Nanobody variants against an Lrp/AsnC family transcriptional regulator

The target is an Lrp/AsnC family transcriptional regulator from Actinomycetes, possibly a single domain of it: MIRRFTAELDLTALGRPVQALVAVHVYPPSRAVLQPFRDWVHTVPEVMGIFITTGSDDFLLHVAVSSTDELYSFVADRLTRHKEVMEVRTHIIYEHLTRRAIEATRPVTPPRNSGPS

The starting nanobody, numbered sequentially along its chain, is: QVQLQESGGGLVQAGGSLRLSCAASGRTDSINSVGWFRQAPGKEREFVATVIWNSGRTVYADFVKGRFTLSRDNAKNMVYLQMNSLKPEDTAVYYCGAVEGNRIIIRRPYFDYWGQGTQVTVSS

Structure prediction before any mutation:
Amino acid sequence: MIRRFTAELDLTALGRPVQALVAVHVYPPSRAVLQPFRDWVHTVPEVMGIFITTGSDDFLLHVAVSSTDELYSFVADRLTRHKEVMEVRTHIIYEHLTRRAIEATRPVTPPRNSGPS
Amino acid sequence: QVQLQESGGGLVQAGGSLRLSCAASGRTDSINSVGWFRQAPGKEREFVATVIWNSGRTVYADFVKGRFTLSRDNAKNMVYLQMNSLKPEDTAVYYCGAVEGNRIIIRRPYFDYWGQGTQVTVSS
Repeated sequence: MIRRFTAELDLTALGRPVQALVAVHVYPPSRAVLQPFRDWVHTVPEVMGIFITTGSDDFLLHVAVSSTDELYSFVADRLTRHKEVMEVRTHIIYEHLTRRAIEATRPVTPPRNSGPS
Repeated sequence: QVQLQESGGGLVQAGGSLRLSCAASGRTDSINSVGWFRQAPGKEREFVATVIWNSGRTVYADFVKGRFTLSRDNAKNMVYLQMNSLKPEDTAVYYCGAVEGNRIIIRRPYFDYWGQGTQVTVSS
């Protein structure tokens, strides 16, 4: 079951060799607060991906930048300008491994209206 | 590894001023933020002001705006909270806190290190 085809980009070749996961805690956790923050983060070119999670943090951001100084500036100056941001935790990514083939956990059921099944 | 010592609290009349100090000692090279919080009897710790260490950027609670000023002396590892136009509602124990490592604490009382607190009492 394939939703789309994409390319995996070489972030180092794009001038973004420093990657991090940035956990952001936002308060209060209301739609009126969370949605504008999400929309803003989605416009930020340093952010490669956004995970909205349960637990103590509301957002986990995949950030890719040119240097550790740029990473610090993003976290310490840009994220902290938002009144709703209570705490930020930064985890530098040294290695990211992904599985090339993904196995289904159960048999794939054919669509109801498929032909001769 | 980080030790914090507050000073400068006391009794003052409404409209008066106090200057609180937070001295940091020990392994201070990894501090990411230092903040002031306050706690009145029977209440939770309330955010007052935070400085983000390397940038020097300061953040204040809304109730503080215009009355308190947070500053730091890098050479002495000191953080100061100048409190002006004090009100009886400002009566509390004031704590400084610090966080190190990969975290920046801005508005929550989840610091790794806390001082013992200094009492501020504002009489009407």

All structures and binding effects described here are predicted by computation, and none has been measured.

The first variant combines I52→V in the binder's CDR2 with I105→W in CDR3, and is predicted to be deleterious. One mutation trims a methyl group and the other adds a large aromatic ring system. Neither this variant nor the starting design can be placed reliably on the target, so contacts offer no explanation, and the starting design stays.

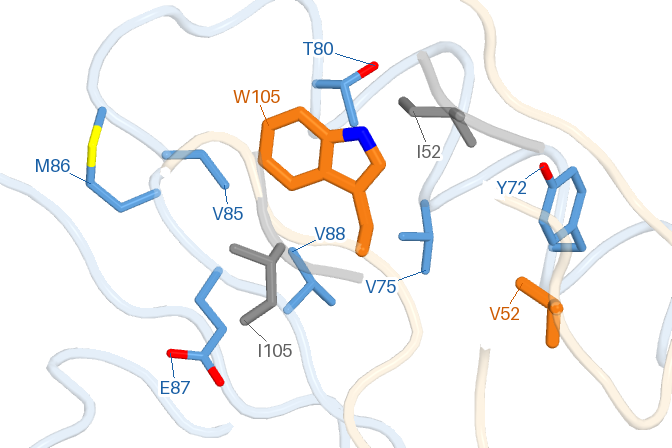
I105→W and I52→V with target Y72, V75, T80 and V85 to V88, showing old side chains in gray, new ones in orange and target residues in blue. The close-ups each come from a single predicted structure, whose polar contacts are dashed; a bond that most other predictions lack is treated as absent in the text.

R103→W with I106→L, both in CDR3, is predicted to be deleterious. The pair exchanges a positive charge for an aromatic group and moves the branch point of a hydrophobic side chain. The binding mode remains uncertain, and the effects of the mutations cannot be separated.

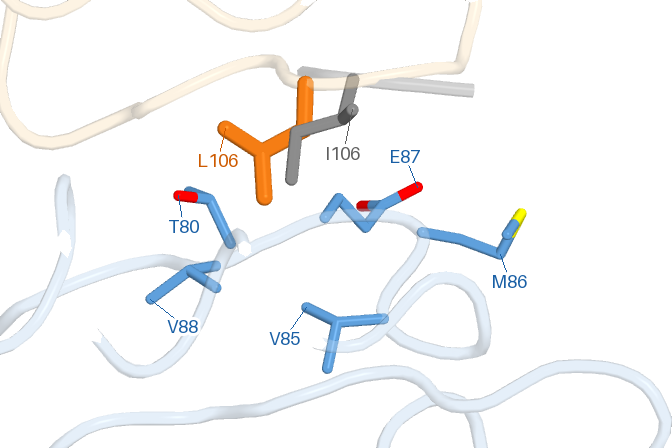
I106→L with target T80, V85, M86, E87 and V88.

Shortening a CDR3 arginine with R107→N is predicted to be deleterious. Asparagine can still form hydrogen bonds but lacks arginine's reach and charge. Without a dependable placement, there is no telling whether either matters here.

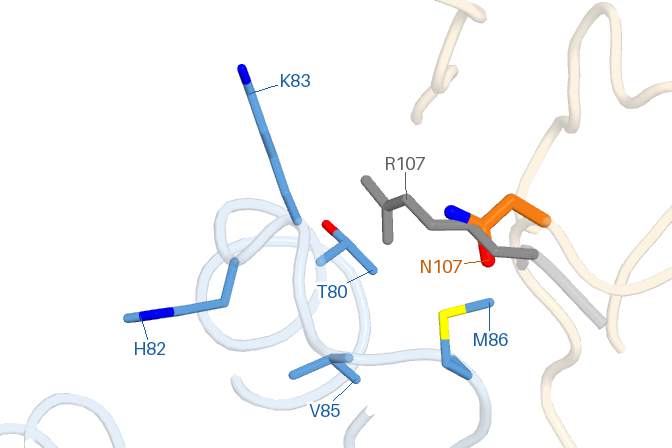
R107→N with target T80, H82, K83, V85 and M86.

On its own, R103→W is predicted to be deleterious. Tryptophan at this position is therefore disfavored even without the accompanying leucine, although the complex is still too uncertain to show why.

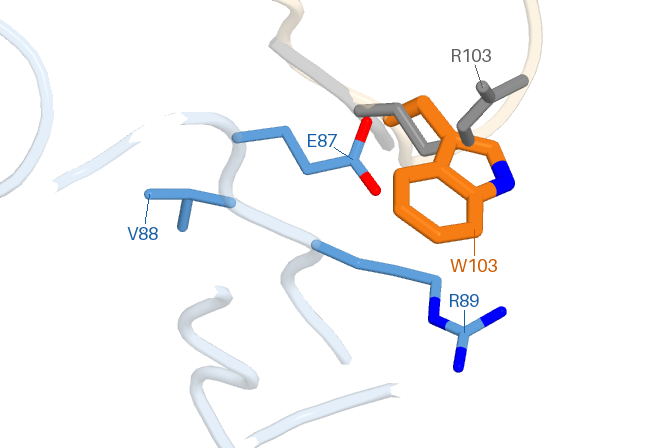
R103→W with target E87, V88 and R89.

The single mutation I105→F is predicted to be beneficial. A defined binding mode now appears, in which binder F105 rests against target T80 and V88 and its backbone hydrogen-bonds to that of V88. Target T80 lies in a helix and V88 in a strand, so the ring plausibly covers nonpolar surface between the two while CDR3 pairs with the strand. This variant becomes the best design so far.

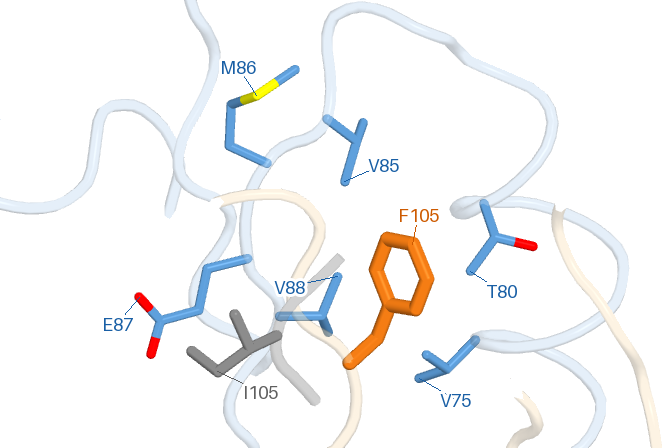
I105→F with target V75, T80 and V85 to V88.

In that background, the charge reversal R103→D is predicted to be deleterious. Binder R103 forms a salt bridge with target E87 and lies against target R89, whereas the aspartate variant has no well-defined placement. A short acidic side chain cannot keep that bridge and may be repelled by E87. F105 is carried forward with R103 intact.

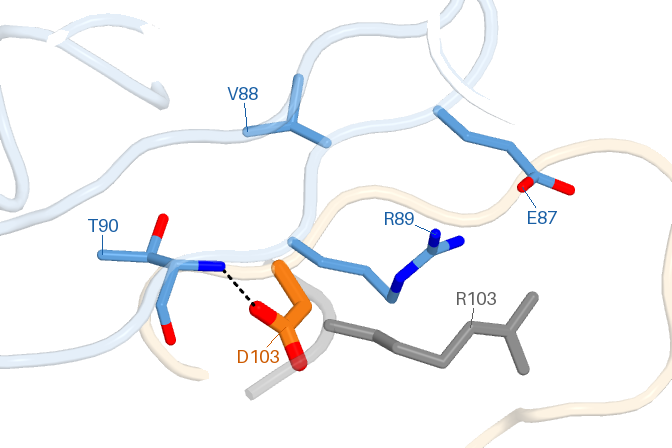
R103→D with target E87, V88, R89 and T90.

Together, F105→Y and R107→L are predicted to be strongly deleterious. In the best design so far, binder R107 hydrogen-bonds to the backbone of target T80, H82 and V85, and meets target M86 through both packing and backbone pairing. Leucine has no side-chain donors to offer, while tyrosine brings a hydroxyl to the largely nonpolar site of F105. Either could explain why the variant loses its defined binding mode.

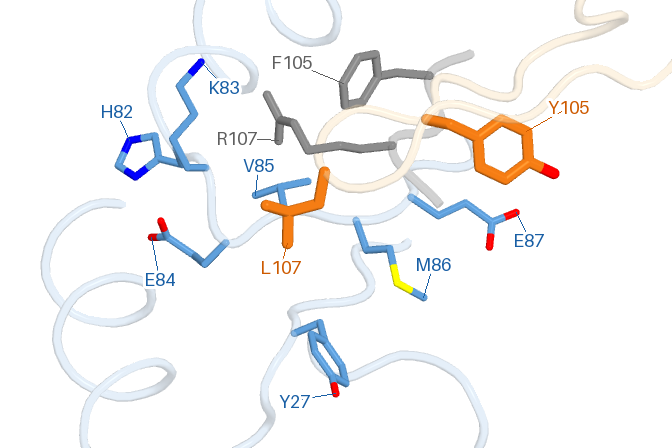
R107→L and F105→Y with target Y27 and H82 to E87.

The CDR2 pair I52→W and V59→E is predicted to be strongly deleterious. Binder I52 sits against target A76 and binder V59 grazes target T80, both on the helical part of the site, but the variant cannot be placed reliably. Tryptophan may be too bulky there, or glutamate may be costly to shield from water. The pair does not distinguish these possibilities.

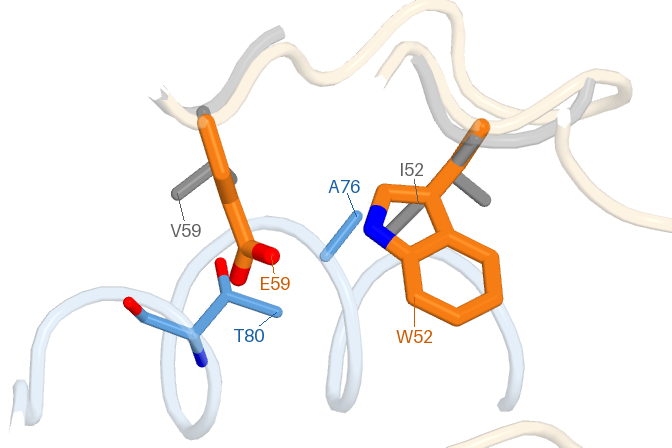
I52→W and V59→E with target A76 and T80, with the variant overlaid on the earlier design's pose.

R57→K in CDR2 with R108→N in CDR3 is predicted to be beneficial. Binder K57 lies against target A76, as the arginine did. Position 108 changes more: arginine packed against and hydrogen-bonded to target H25 and formed a salt bridge with target E87, while asparagine instead leans on target M86. Binder R107 also gains a hydrogen bond to the backbone of target K83.

Giving up a salt bridge evidently need not hurt. The smaller residue may let the neighboring loop settle more closely, though this variant cannot assign credit to either mutation. The best design so far now carries K57, F105 and N108.

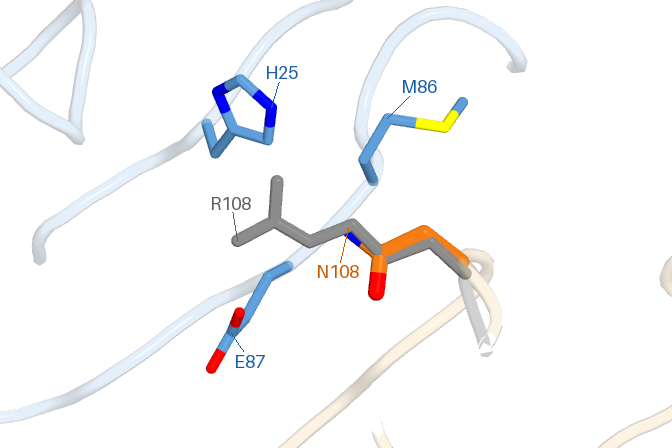
R108→N with target H25, M86 and E87.

Pairing I106→K with F111→Y in CDR3 is predicted to be deleterious. Binder I106 only brushes target M86 and E87, whereas lysine packs against E87 and forms a salt bridge with it. However, binder R103 loses its own bridge to E87, R107 loses its bond to target K83, and N108 leaves target M86. Position 111 has no persistent target contact with either ring. The lysine may be competing with R103 for the same carboxylate.

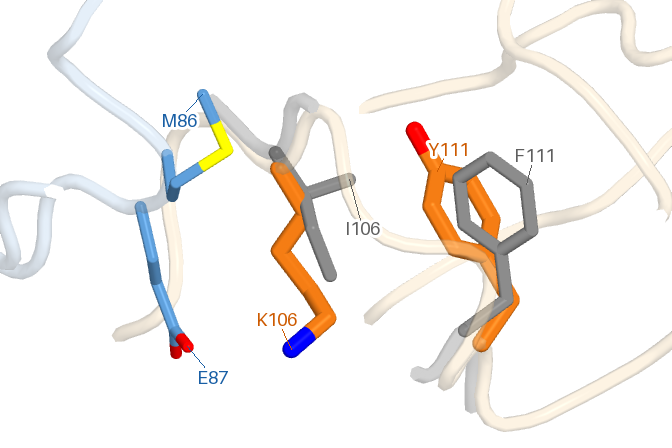
I106→K and F111→Y with target M86 and E87.

With D29→F in CDR1 as its partner, I106→K is predicted to be strongly deleterious. Binder K106 again bridges to target E87, and N108 again loses target M86. Position 29 stays clear of steady contact before and after. In CDR2, binder I52 and S55 gain contact with target Y72, and K57 with target S73, so a variant can add contacts and still fare much worse in the prediction.

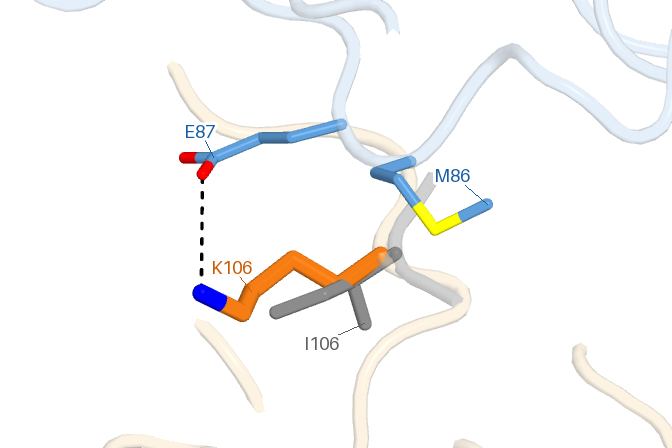
I106→K with target M86 and E87.

I106→K alone is predicted to be strongly deleterious. The light contact of isoleucine with target M86 and E87 gives way to an uncertain binding mode, showing that lysine needs no second mutation to do harm. Another positive charge in this arginine-rich loop, or the loss of a hydrophobic residue that favors strand shape, may be responsible.

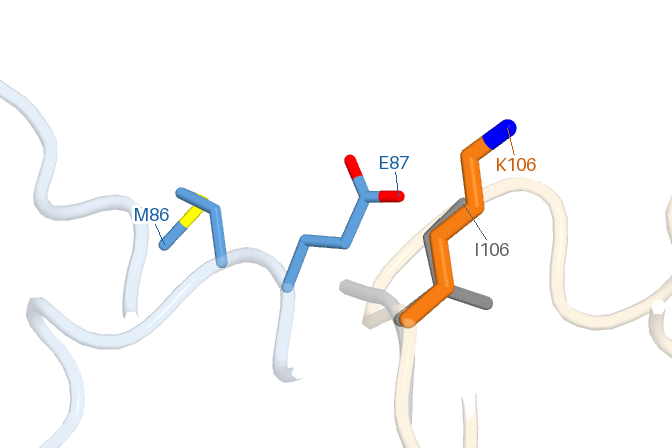
I106→K as a single mutation, with target M86 and E87.

At the same position, I106→F is predicted to be neutral. Phenylalanine skims target M86 and E87 much as isoleucine does. Binder N54 gains a hydrogen bond to target Y72 and binder R103 packs against target E87, with no clear net benefit. In this arrangement, position 106 seems to tolerate a larger nonpolar group far better than lysine. The best design so far keeps I106.

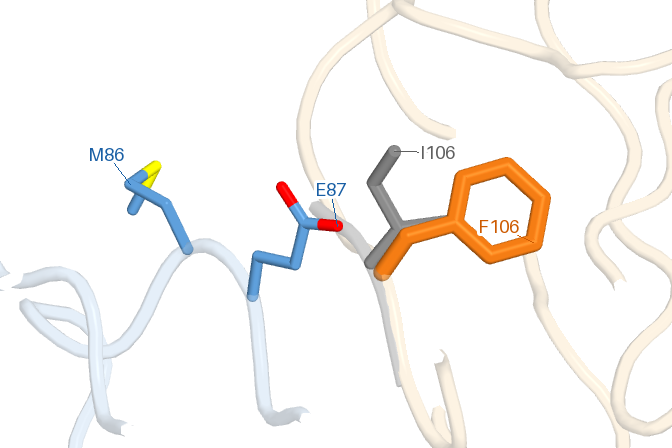
I106→F with target M86 and E87.

Restoring the starting residue with F105→I is predicted to be beneficial. Binder F105 lay against target T80, V85 and V88 and paired with the V88 backbone, while I105 rests on target E87. Binder I106 takes over the contact with T80 and forms a backbone hydrogen bond with target M86, and binder N108 gains a hydrogen bond to E87. Binder I104 loses its packing against target T90, and R107 loses its bond to the backbone of target K83.

These changes suggest that CDR3 slides along the target strand, putting I106 roughly where the ring had been. Phenylalanine was favored in the starting background and isoleucine is favored in this one, so the preference at 105 depends on the mutations at 57 and 108. This variant, with K57 and N108, becomes the best design so far.

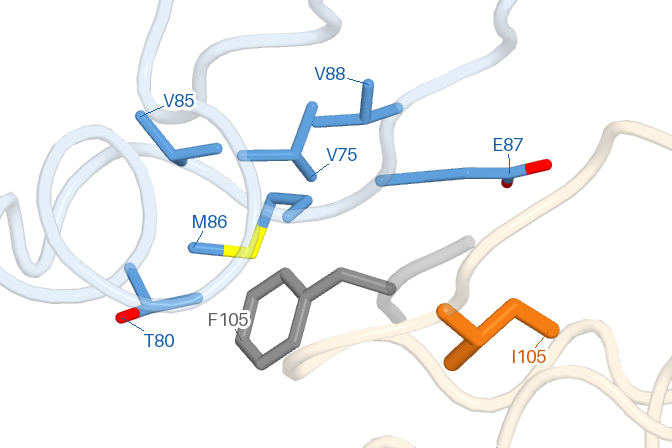
F105→I with target V75, T80 and V85 to V88.

The reversion N108→R is predicted to be strongly deleterious. Arginine keeps contact with target M86 and reaches target Y27, but loses asparagine's hydrogen bond to target E87. New contacts of binder K57 with target S73 and of binder V59 with target A76 do not compensate. This single mutation isolates the value of N108 in the current background, where a short, neutral amide appears to fit beside the strand better than a long, charged side chain.

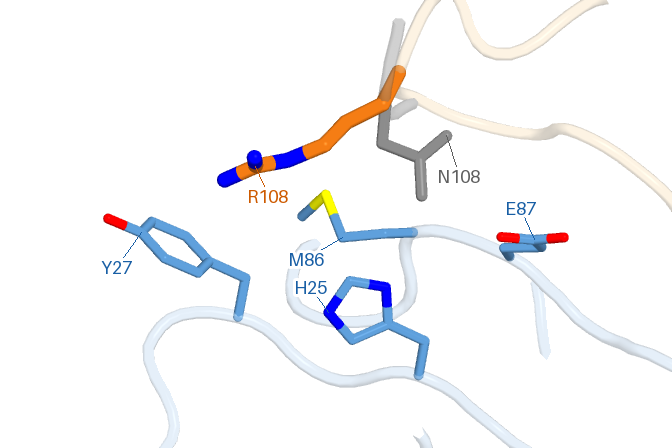
N108→R with target H25, Y27, M86 and E87.

Combining I106→K with N108→R is predicted to be strongly deleterious. The mutations replace both the isoleucine that lies on target T80 and the asparagine that bonds to target E87, and no reliable placement remains. Added positive charge may contribute, but N108→R is already costly alone, so the share due to lysine is unclear.

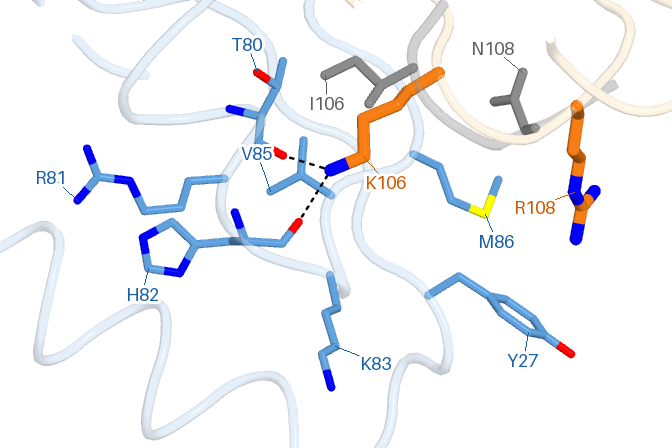
I106→K and N108→R with target Y27, T80 to K83, V85 and M86.

N32→S in CDR1 together with I106→K is predicted to be strongly deleterious. Binder N32 makes only glancing contact with target Y72, while I106 packs against target T80 and pairs with the backbone of target M86. The variant has no well-defined binding mode. Lysine is the likelier cause given its earlier behavior, but serine has not been tested alone.

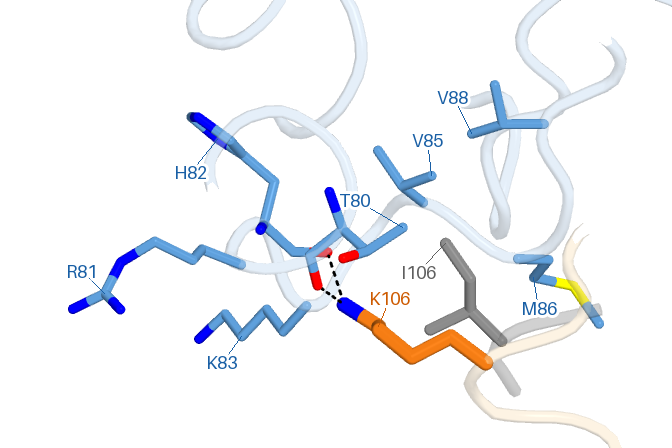
I106→K with target T80 to K83, V85, M86 and V88.

The best design overall differs from the start by R57→K and R108→N. It is predicted to be far better than the starting nanobody, with moderate confidence in the modelled interface.

Its sequence is: QVQLQESGGGLVQAGGSLRLSCAASGRTDSINSVGWFRQAPGKEREFVATVIWNSGKTVYADFVKGRFTLSRDNAKNMVYLQMNSLKPEDTAVYYCGAVEGNRIIIRNPYFDYWGQGTQVTVSS

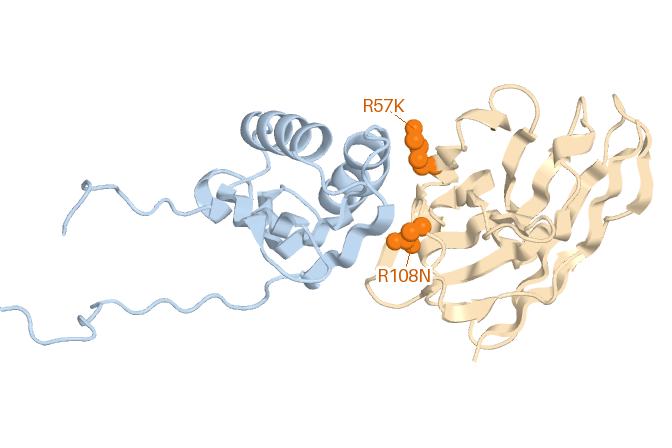
The whole final complex, with the target in pale blue, the binder in pale orange and the side chains that differ from the start as orange spheres.

For this target, the predictions favor a CDR3 that runs along the strand from M86 to H91 and pairs with its backbone. Binder N102 pairs with target T90 and also hydrogen-bonds to target H91, binder I104 pairs with target V88, and binder I106 and R107 pair with target M86. Along this stretch, they favor arginine at 103 for a salt bridge with target E87, a hydrophobic residue at 106 against target T80, and a short amide at 108 beside target M86 and E87. Arginine at 107 supplies hydrogen bonds to the backbone of target T80, H82 and V85. Isoleucine is preferred to phenylalanine at 105 once K57 and N108 are present.

The target's helical surface is covered by CDR2, with binder I52 and K57 on target A76, N54 on target Y72 and V59 on target T80. Binder framework residue D62 adds a salt bridge to target K83. These positions are less well tested, and the benefit of K57 is never isolated.

The predictions argue against lysine at 106, arginine at 108, aspartate or tryptophan at 103, asparagine at 107, and the combination of tryptophan at 52 with glutamate at 59. They favor preserving the fit of CDR3 along the strand over adding further positive charges around target E87.